Biochemist: The target is an HPt domain-containing protein from Kiritimatiellales: MSDGGNPREWIAEYIPDLEQRMNAFAVEAMEMDEELKEAFCSELALQSGELEAGLRDNDHERIRRAAHSIKGMGGTIGLPEISVLAEEIGSCVKEGREERCAELARAFIQWSRNYTGQGS

The starting binder is a nanobody, numbered sequentially along its chain: DVQLVESGGGVVQPGGSLRLSCVASGYTFDFPLLGWYRQAPGKEREKVAHILASGDISYADSAKGRFTISRDESKNTVYLQMNSLRPEDTAAYYCRAFNLNSGADYWGQGTLVTVSS

Predicted complex (target, then binder):
């Protein structure tokens, strides 16, 4: 991945109204020290694993919980676009849009692997 | 609201041991990051140890082999067992808990550890 682009750019291809929706998650990004960055990456890997397992097992509640957790953290770390993506995953699960849910979830999982340095 | 209260500090001779406790009041004890930090007079605050929600534990080089972080979820408490204490361990020790969803970065008021003869 190394230069797979800004997450905002590729998320916009899936969610055309991304810029408008980001406002709901645009909080003042906190300054993150090294321990907070490490905790974020650890939590991201954990929730990405939950999302992947939910897809594998067709476990809608597991997907919903993972998406809810991801939605809560994106704005805090200065990536409100991730919160929008997670919100859309949650909506897709609730509305029974399985193909779109899987598409968005797999894109998130791939991005998170590169972000945490677990993808290659 | 979450409030962190440290205890267990004091004066101890070199080579001695202390066990610090940090009790979280209010909300349930479910944080992506729990940790111990310290600040000696005239120095920057530094990490001593942390434990992540994954269970992963990390120690500063100065603490490895001498200090042990652990937690007891039933008591909403995180511990720092400090053995083989040295004068350079003299510092105020702070407990930290961080909630990624809210962005809440909680710090205790600190407990003083003095290592001297």
């Amino acid at each position: 991945m190394s230069d797979g682009g800004n997450p905002r750019e590729w998320i916009a291809e899936y969610i055309p109204d991304l810029e408008q929706r980001m406002n709901a998650f645009a909080v003042e990004a906190m300054e993150m020290d090294e321990e907070l960055k490490e905790a974020f990456c650890s939590e991201l890997a954990l929730q990405s694993g939950e999302l992947e397992a939910g897809l594998r097992d067709n476990d809608h509640e597991r997907i919903r919980r993972a998406a809810h957790s991801i939605k809560g953290m994106g704005g805090t770390i200065g990536l409100p676009e991730i919160s929008v993506l997670a919100e859309e995953i949650g909506s897709c699960v609730k509305e029974g849009r399985e193909e779109r849910c899987a598409e968005l979830a797999r894109a998130f999982i791939q991005w998170s692997r590169n972000y945490t340095g677990q993808g290659s | 609201d979450v409030q962190l209260v440290e205890s267990g500090g004091g004066v101890v001779q070199p080579g001695g041991s202390l066990r610090l406790s940090c009790v979280a009041s209010g909300y349930t004890f479910d944080f992506p990051l729990l940790g111990w930090y310290r600040q000696a007079p005239g120095k920057e605050r530094e990490k001593v140890a942390h434990i992540l929600a994954s269970g992963d534990i990390s120690y500063a080089d100065s603490a490895k082999g001498r200090f042990t972080i652990s937690r007891d979820e039933s008591k909403n408490t995180v511990y720092l067992q400090m053995n083989s204490l040295r004068p350079e361990d003299t510092a105020a020790y702070y407990c930290r808990a961080f909630n990624l969803n809210s962005g809440a970065d909680y710090w205790g008021q600190g407990t003083l550890v003095t290592v001297s003869s």

Where do they meet?

Structural biologist: On a mostly helical surface that mixes acidic and hydrophobic residues. The binder's CDR3 lies against the target's Met30, Asp33, Leu36, Phe40, Glu43, Met73 and Thr76, while CDR1, CDR2 and the framework cover Glu35 and Ala39. All structures and binding effects here are computed, not measured, and may be mistaken. Each mutant is made from the best design so far, the reference, and compared with it.

Biochemist: Is leucine 52 to isoleucine, in CDR2, bad news for binding?

Structural biologist: Yes, it is predicted to be very bad news. Leu52 rests on the target's Ala39, but the mutant cannot be placed reliably on the target. Branching nearer the backbone may spoil the fit, though there are no contacts to check that against.

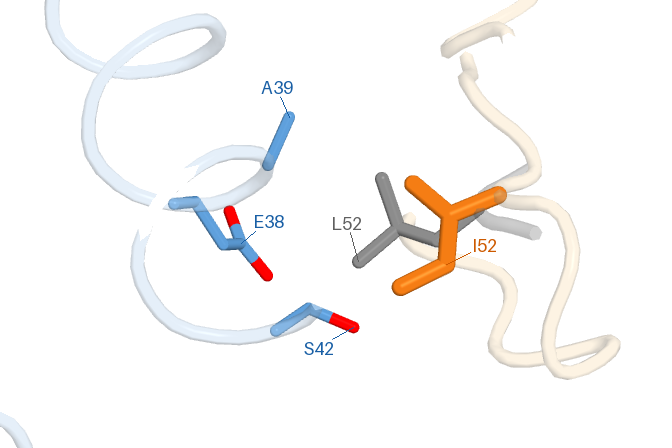
Leucine 52 to isoleucine, overlaid on the reference pose near Glu38, Ala39 and Ser42, with the old side chain gray, the new one orange and target residues blue. Dashes in these pictures mark polar contacts in a single prediction; a bond that most other predictions lack is treated as absent in the text.

Biochemist: Say whether proline 32 to alanine, in CDR1, hurts or helps.

Structural biologist: It helps greatly in the prediction, and becomes the reference. Pro32 only grazes the target's Ala39 and Glu43, and alanine grazes just Ala39, but the neighboring binder residue Leu33 now packs against Ala39. Removing the rigid ring may let the loop settle better.

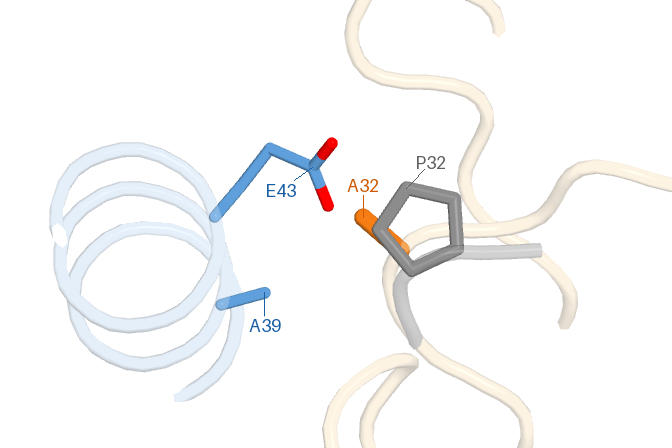
Proline 32 to alanine, beside the target's Ala39 and Glu43.

Biochemist: Is the serine 54 to threonine mutant predicted to bind more strongly?

Structural biologist: No, it appears comparable. This CDR2 residue trades a hydrogen bond with the target's Ser42 for packing against Leu46, apparently an even exchange. Serine stays.

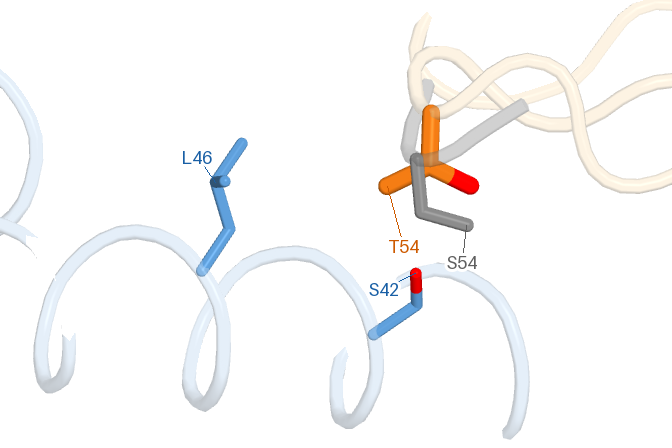
Serine 54 to threonine, with the target's Ser42 and Leu46.

Biochemist: Are leucine 100 to glutamine and glycine 103 to leucine, together in CDR3, bad news?

Structural biologist: Yes, predicted binding weakens. Leu100 lies against the target's Phe40, Glu43 and Met73, and its backbone hydrogen-bonds to Thr76. Glutamine keeps only Glu43. Leu103 rests on Met30 and Thr76, which glycine hardly reaches, and the binder's Phe98 picks up Phe40. A polar amide probably suits the greasy patch poorly, but either substitution could be responsible.

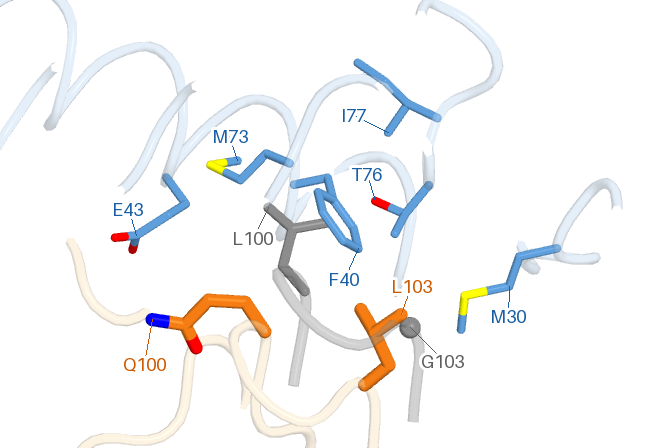
Leucine 100 to glutamine and glycine 103 to leucine, with the target's Met30, Phe40, Glu43, Met73 and Thr76.

Biochemist: Does leucine 33 to aspartate hurt or help?

Structural biologist: It hurts badly in the prediction, and no dependable binding arrangement emerges. Leu33 in CDR1 covers the target's Glu35 and Ala39. Aspartate would remove that hydrophobic cover and bring a negative charge toward Glu35, a likely source of repulsion.

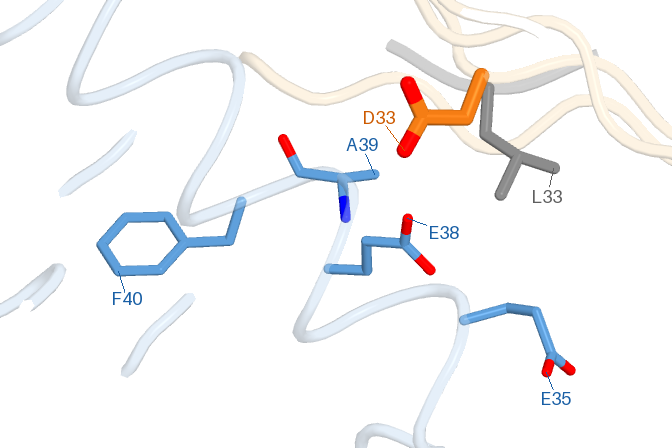
Leucine 33 to aspartate, overlaid on the reference pose near the target's Glu35, Glu38 and Ala39.

Biochemist: Is asparagine 101 to histidine expected to strengthen binding?

Structural biologist: No, it looks about the same. Both residues at this CDR3 position touch the target's Gly72 and hydrogen-bond to Thr76 through the backbone. The ring also reaches Ser69, to no evident benefit, so asparagine stays.

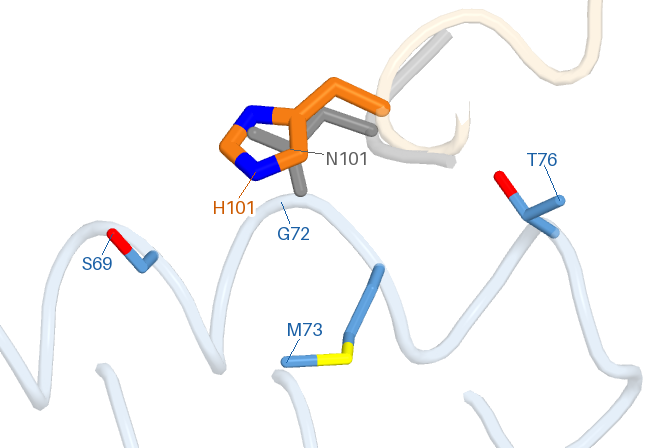
Asparagine 101 to histidine, with the target's Ser69, Gly72 and Thr76.

Biochemist: Is alanine 53 to arginine, in CDR2, bad news?

Structural biologist: No, it is good news for predicted binding, and this mutant becomes the reference. Alanine scarcely reaches the target's Glu43. Arginine forms a salt bridge with it and lies along both Glu43 and Leu46, while the binder's His50 gains contact with Glu35. The added reach, the charge or both could account for the gain.

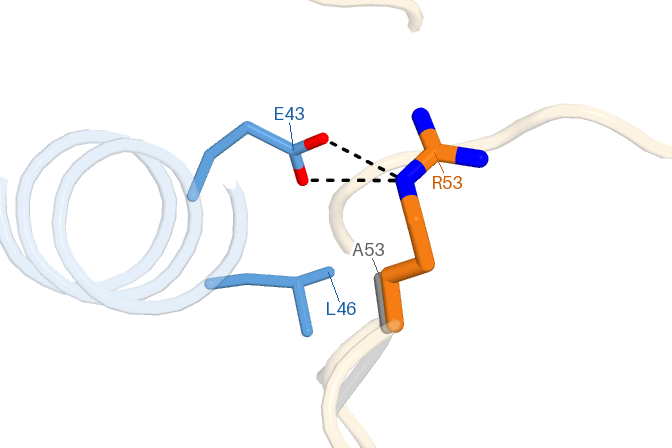
Alanine 53 to arginine, with the target's Glu43 and Leu46.

Biochemist: Say whether leucine 100 to proline hurts or helps.

Structural biologist: Neither, as modelled. Proline has no backbone NH and loses the hydrogen bond to the target's Thr76, but its ring still covers Phe40, Glu43 and Met73. The binder's Ala32 and Phe98 add contacts with Glu43 and Phe40, respectively. Nonpolar packing seems to matter more here than that bond. The reference is unchanged.

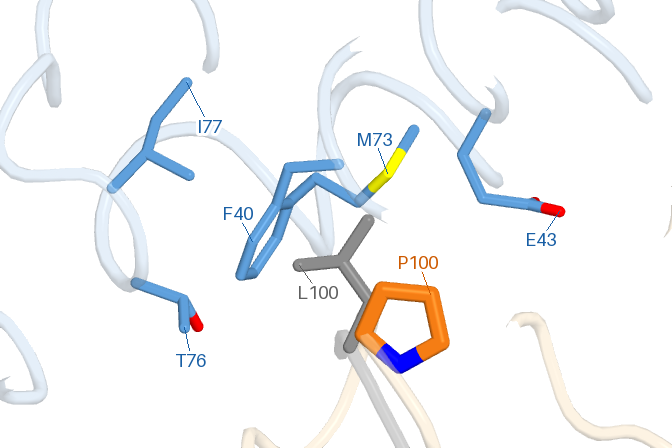
Leucine 100 to proline, with the target's Phe40, Glu43, Met73 and Thr76.

Biochemist: Is the mutant with leucine 100 to valine and serine 102 to alanine predicted to bind more strongly?

Structural biologist: Yes, it appears to, and both substitutions enter the reference. Valine keeps all of leucine's contacts, including the backbone bond, while position 102 gives up a faint touch on the target's Thr76. Elsewhere, the binder's Ala32 packs against Glu43, Phe98 against Ala39 and Asp105 against Leu36. In exchange, its His50 leaves Glu35, Ser54 loses its bond to Ser42, and Arg96 loses a salt bridge to Glu35. The smaller side chains may let the binder reseat, but neither can take the credit alone.

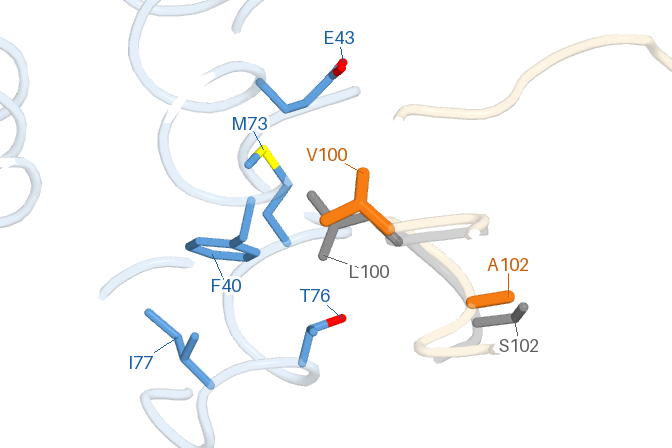
Leucine 100 to valine and serine 102 to alanine, with the target's Phe40, Glu43, Met73 and Thr76.

Biochemist: Is arginine 96 to methionine, in CDR3, bad news?

Structural biologist: Yes, binding is predicted to weaken. Arg96 pairs with the target's Asp33 and leans on Leu36. Uncharged methionine cannot make that salt bridge and only brushes Leu36, which the binder's Asp105 also leaves. Around Glu35, new hydrogen bonds from the binder's Tyr37 and His50 replace packing by Lys47, apparently without making up the loss.

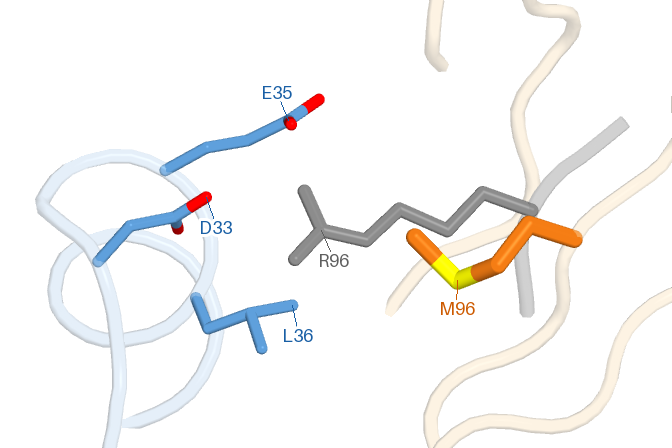
Arginine 96 to methionine, with the target's Asp33, Glu35 and Leu36.

Biochemist: Does leucine 33 to glutamate hurt or help?

Structural biologist: It hurts predicted binding. Glutamate still touches the target's Ala39, but puts a like charge beside Glu35, where leucine simply packs. The binder's Lys47 gains a salt bridge to Glu35 and His50 a hydrogen bond, yet repulsion seems to outweigh them, in keeping with the aspartate result.

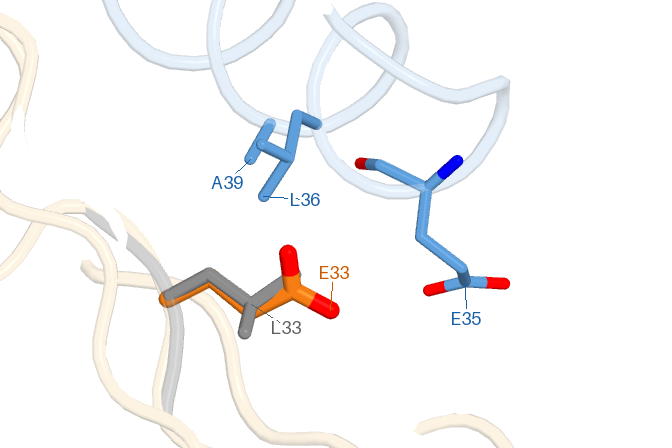
Leucine 33 to glutamate, with the target's Glu35, Leu36 and Ala39.

Biochemist: Are arginine 53 to glutamine and phenylalanine 98 to leucine together predicted to strengthen binding?

Structural biologist: No, the mutant appears to bind far more weakly. Gln53 loses the salt bridge and the target's Leu46, and only skims Glu43, which the binder's Ala32 also leaves. In CDR3, Leu98 retains Met30 and Leu36 but misses Ala39. Packing thins in two places despite new bonds to Glu35, and the blame cannot be apportioned.

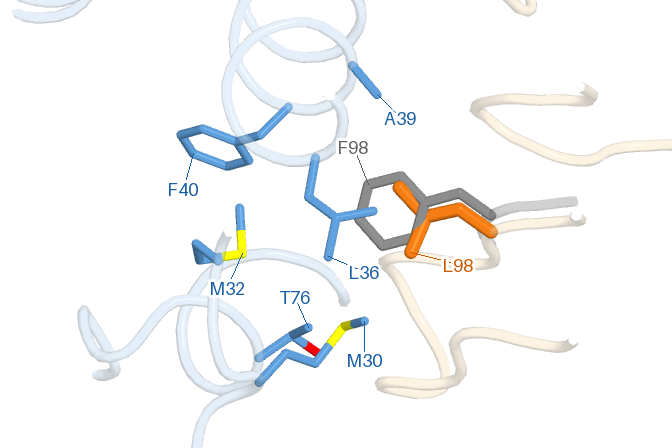
Phenylalanine 98 to leucine, with the target's Met30, Leu36 and Ala39.

Biochemist: Is leucine 33 to tryptophan bad news?

Structural biologist: Yes, according to the prediction. Tryptophan covers the target's Glu35 and Ala39 just as leucine does. The binder's Asn101 loses Gly72, while Lys47 and His50 gain bonds to Glu35 and Phe98 reaches Met32. These contacts do not clearly explain the drop, though the bulky ring may nudge the binder out of position.

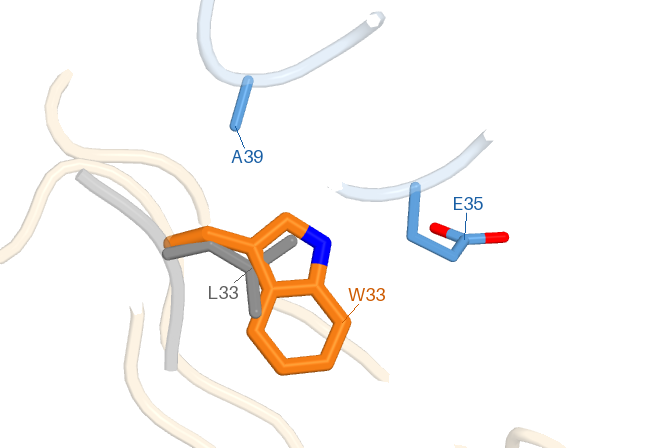
Leucine 33 to tryptophan, with the target's Glu35 and Ala39.

Biochemist: Say whether alanine 32 to threonine with asparagine 101 to leucine hurts or helps.

Structural biologist: Neither, in the prediction. Thr32 keeps the target's Glu43 and adds Ala39, while Leu101 exchanges Gly72 for Ser69. The binder's Tyr37 gains packing against Glu35, and Arg53 loses its packing against Glu43. Gains and losses may cancel, and the reference stands.

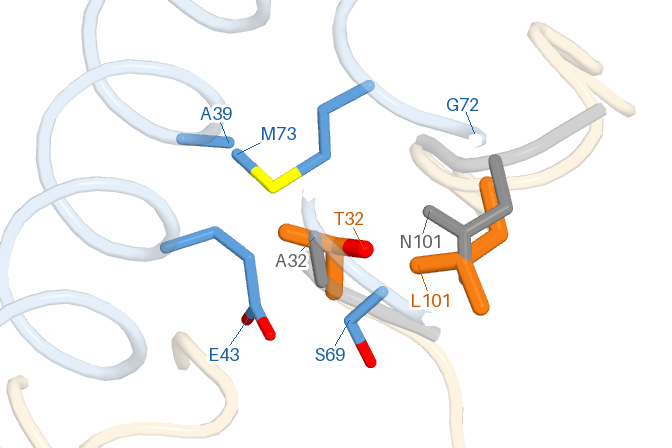
Alanine 32 to threonine and asparagine 101 to leucine, with the target's Ala39, Glu43, Ser69 and Gly72.

Biochemist: Is the leucine 52 to arginine mutant predicted to bind more strongly?

Structural biologist: No, it appears weaker. In the reference, Leu52 spans the target's Glu38 and Ala39. Arginine makes a salt bridge with Glu38 but abandons Ala39. Taken with the isoleucine result, this suggests that leucine's particular shape is worth more here than a complementary charge.

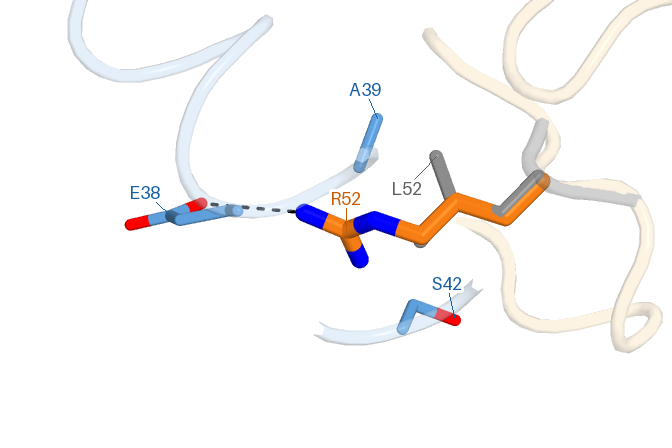
Leucine 52 to arginine, with the target's Glu38 and Ala39.

Biochemist: Is arginine 53 to asparagine bad news?

Structural biologist: No, it is predicted to be neither good nor bad, so arginine stays. Asparagine replaces the salt bridge to the target's Glu43 with a hydrogen bond and still packs against Glu43 and Leu46. A positive charge therefore seems optional, provided the side chain engages both residues.

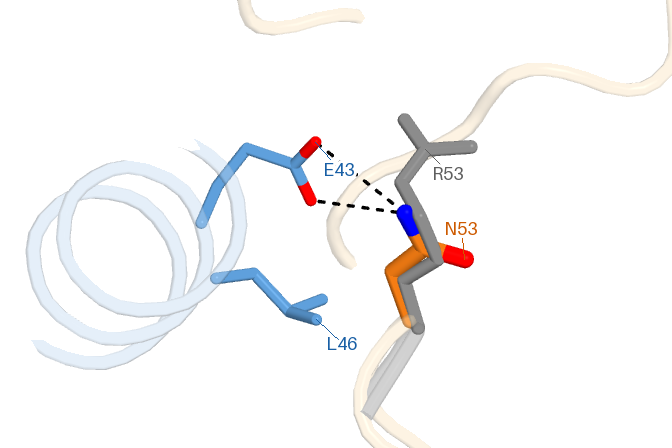
Arginine 53 to asparagine, with the target's Glu43 and Leu46.

Biochemist: Does valine 100 to asparagine hurt or help?

Structural biologist: It is predicted to hurt. Asparagine keeps the target's Phe40 and Glu43 but loses Met73 and the backbone bond to Thr76. The binder's Phe98 shifts from Ala39 to Phe40, and Asn101 and Asp105 lose their packing. Since proline manages without the backbone bond, the likelier problem is a polar group on a hydrophobic patch.

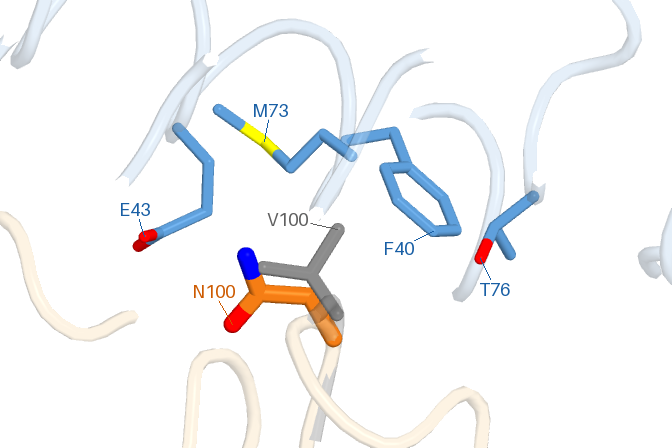
Valine 100 to asparagine, with the target's Phe40, Glu43, Met73 and Thr76.

Biochemist: Which design is best overall?

Structural biologist: The one combining proline 32 to alanine, alanine 53 to arginine, leucine 100 to valine and serine 102 to alanine. It is predicted to bind far better than the start, with a confidently modelled interface: DVQLVESGGGVVQPGGSLRLSCVASGYTFDFALLGWYRQAPGKEREKVAHILRSGDISYADSAKGRFTISRDESKNTVYLQMNSLRPEDTAAYYCRAFNVNAGADYWGQGTLVTVSS

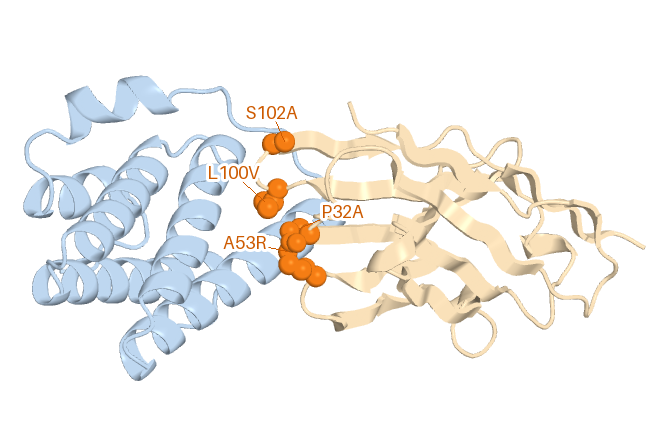
The final complex, with the target pale blue, the binder pale orange and side chains that differ from the start as orange spheres.

Biochemist: What does this target want from a binder?

Structural biologist: The predictions favor close nonpolar packing supported by polar partners for the target's acidic residues. Binder position 100 suits a hydrophobic side chain such as valine, leucine or proline against Phe40 and Met73. Leucines at 33 and 52 cover Ala39 and the adjacent glutamates. Phe98 spans Met30, Leu36 and Ala39, although it is never changed alone. Position 96 favors arginine opposite Asp33, and 53 a residue that bonds to Glu43 while reaching Leu46, such as arginine or asparagine. Position 32 does much better with alanine than proline, whereas 54 and 101 seem tolerant.

The predictions disfavor acidic or very bulky residues at 33, isoleucine or arginine at 52, methionine at 96, and polar amides at 100. Even on this acidic surface, a new salt bridge does not appear to repay the loss of a well-fitted leucine.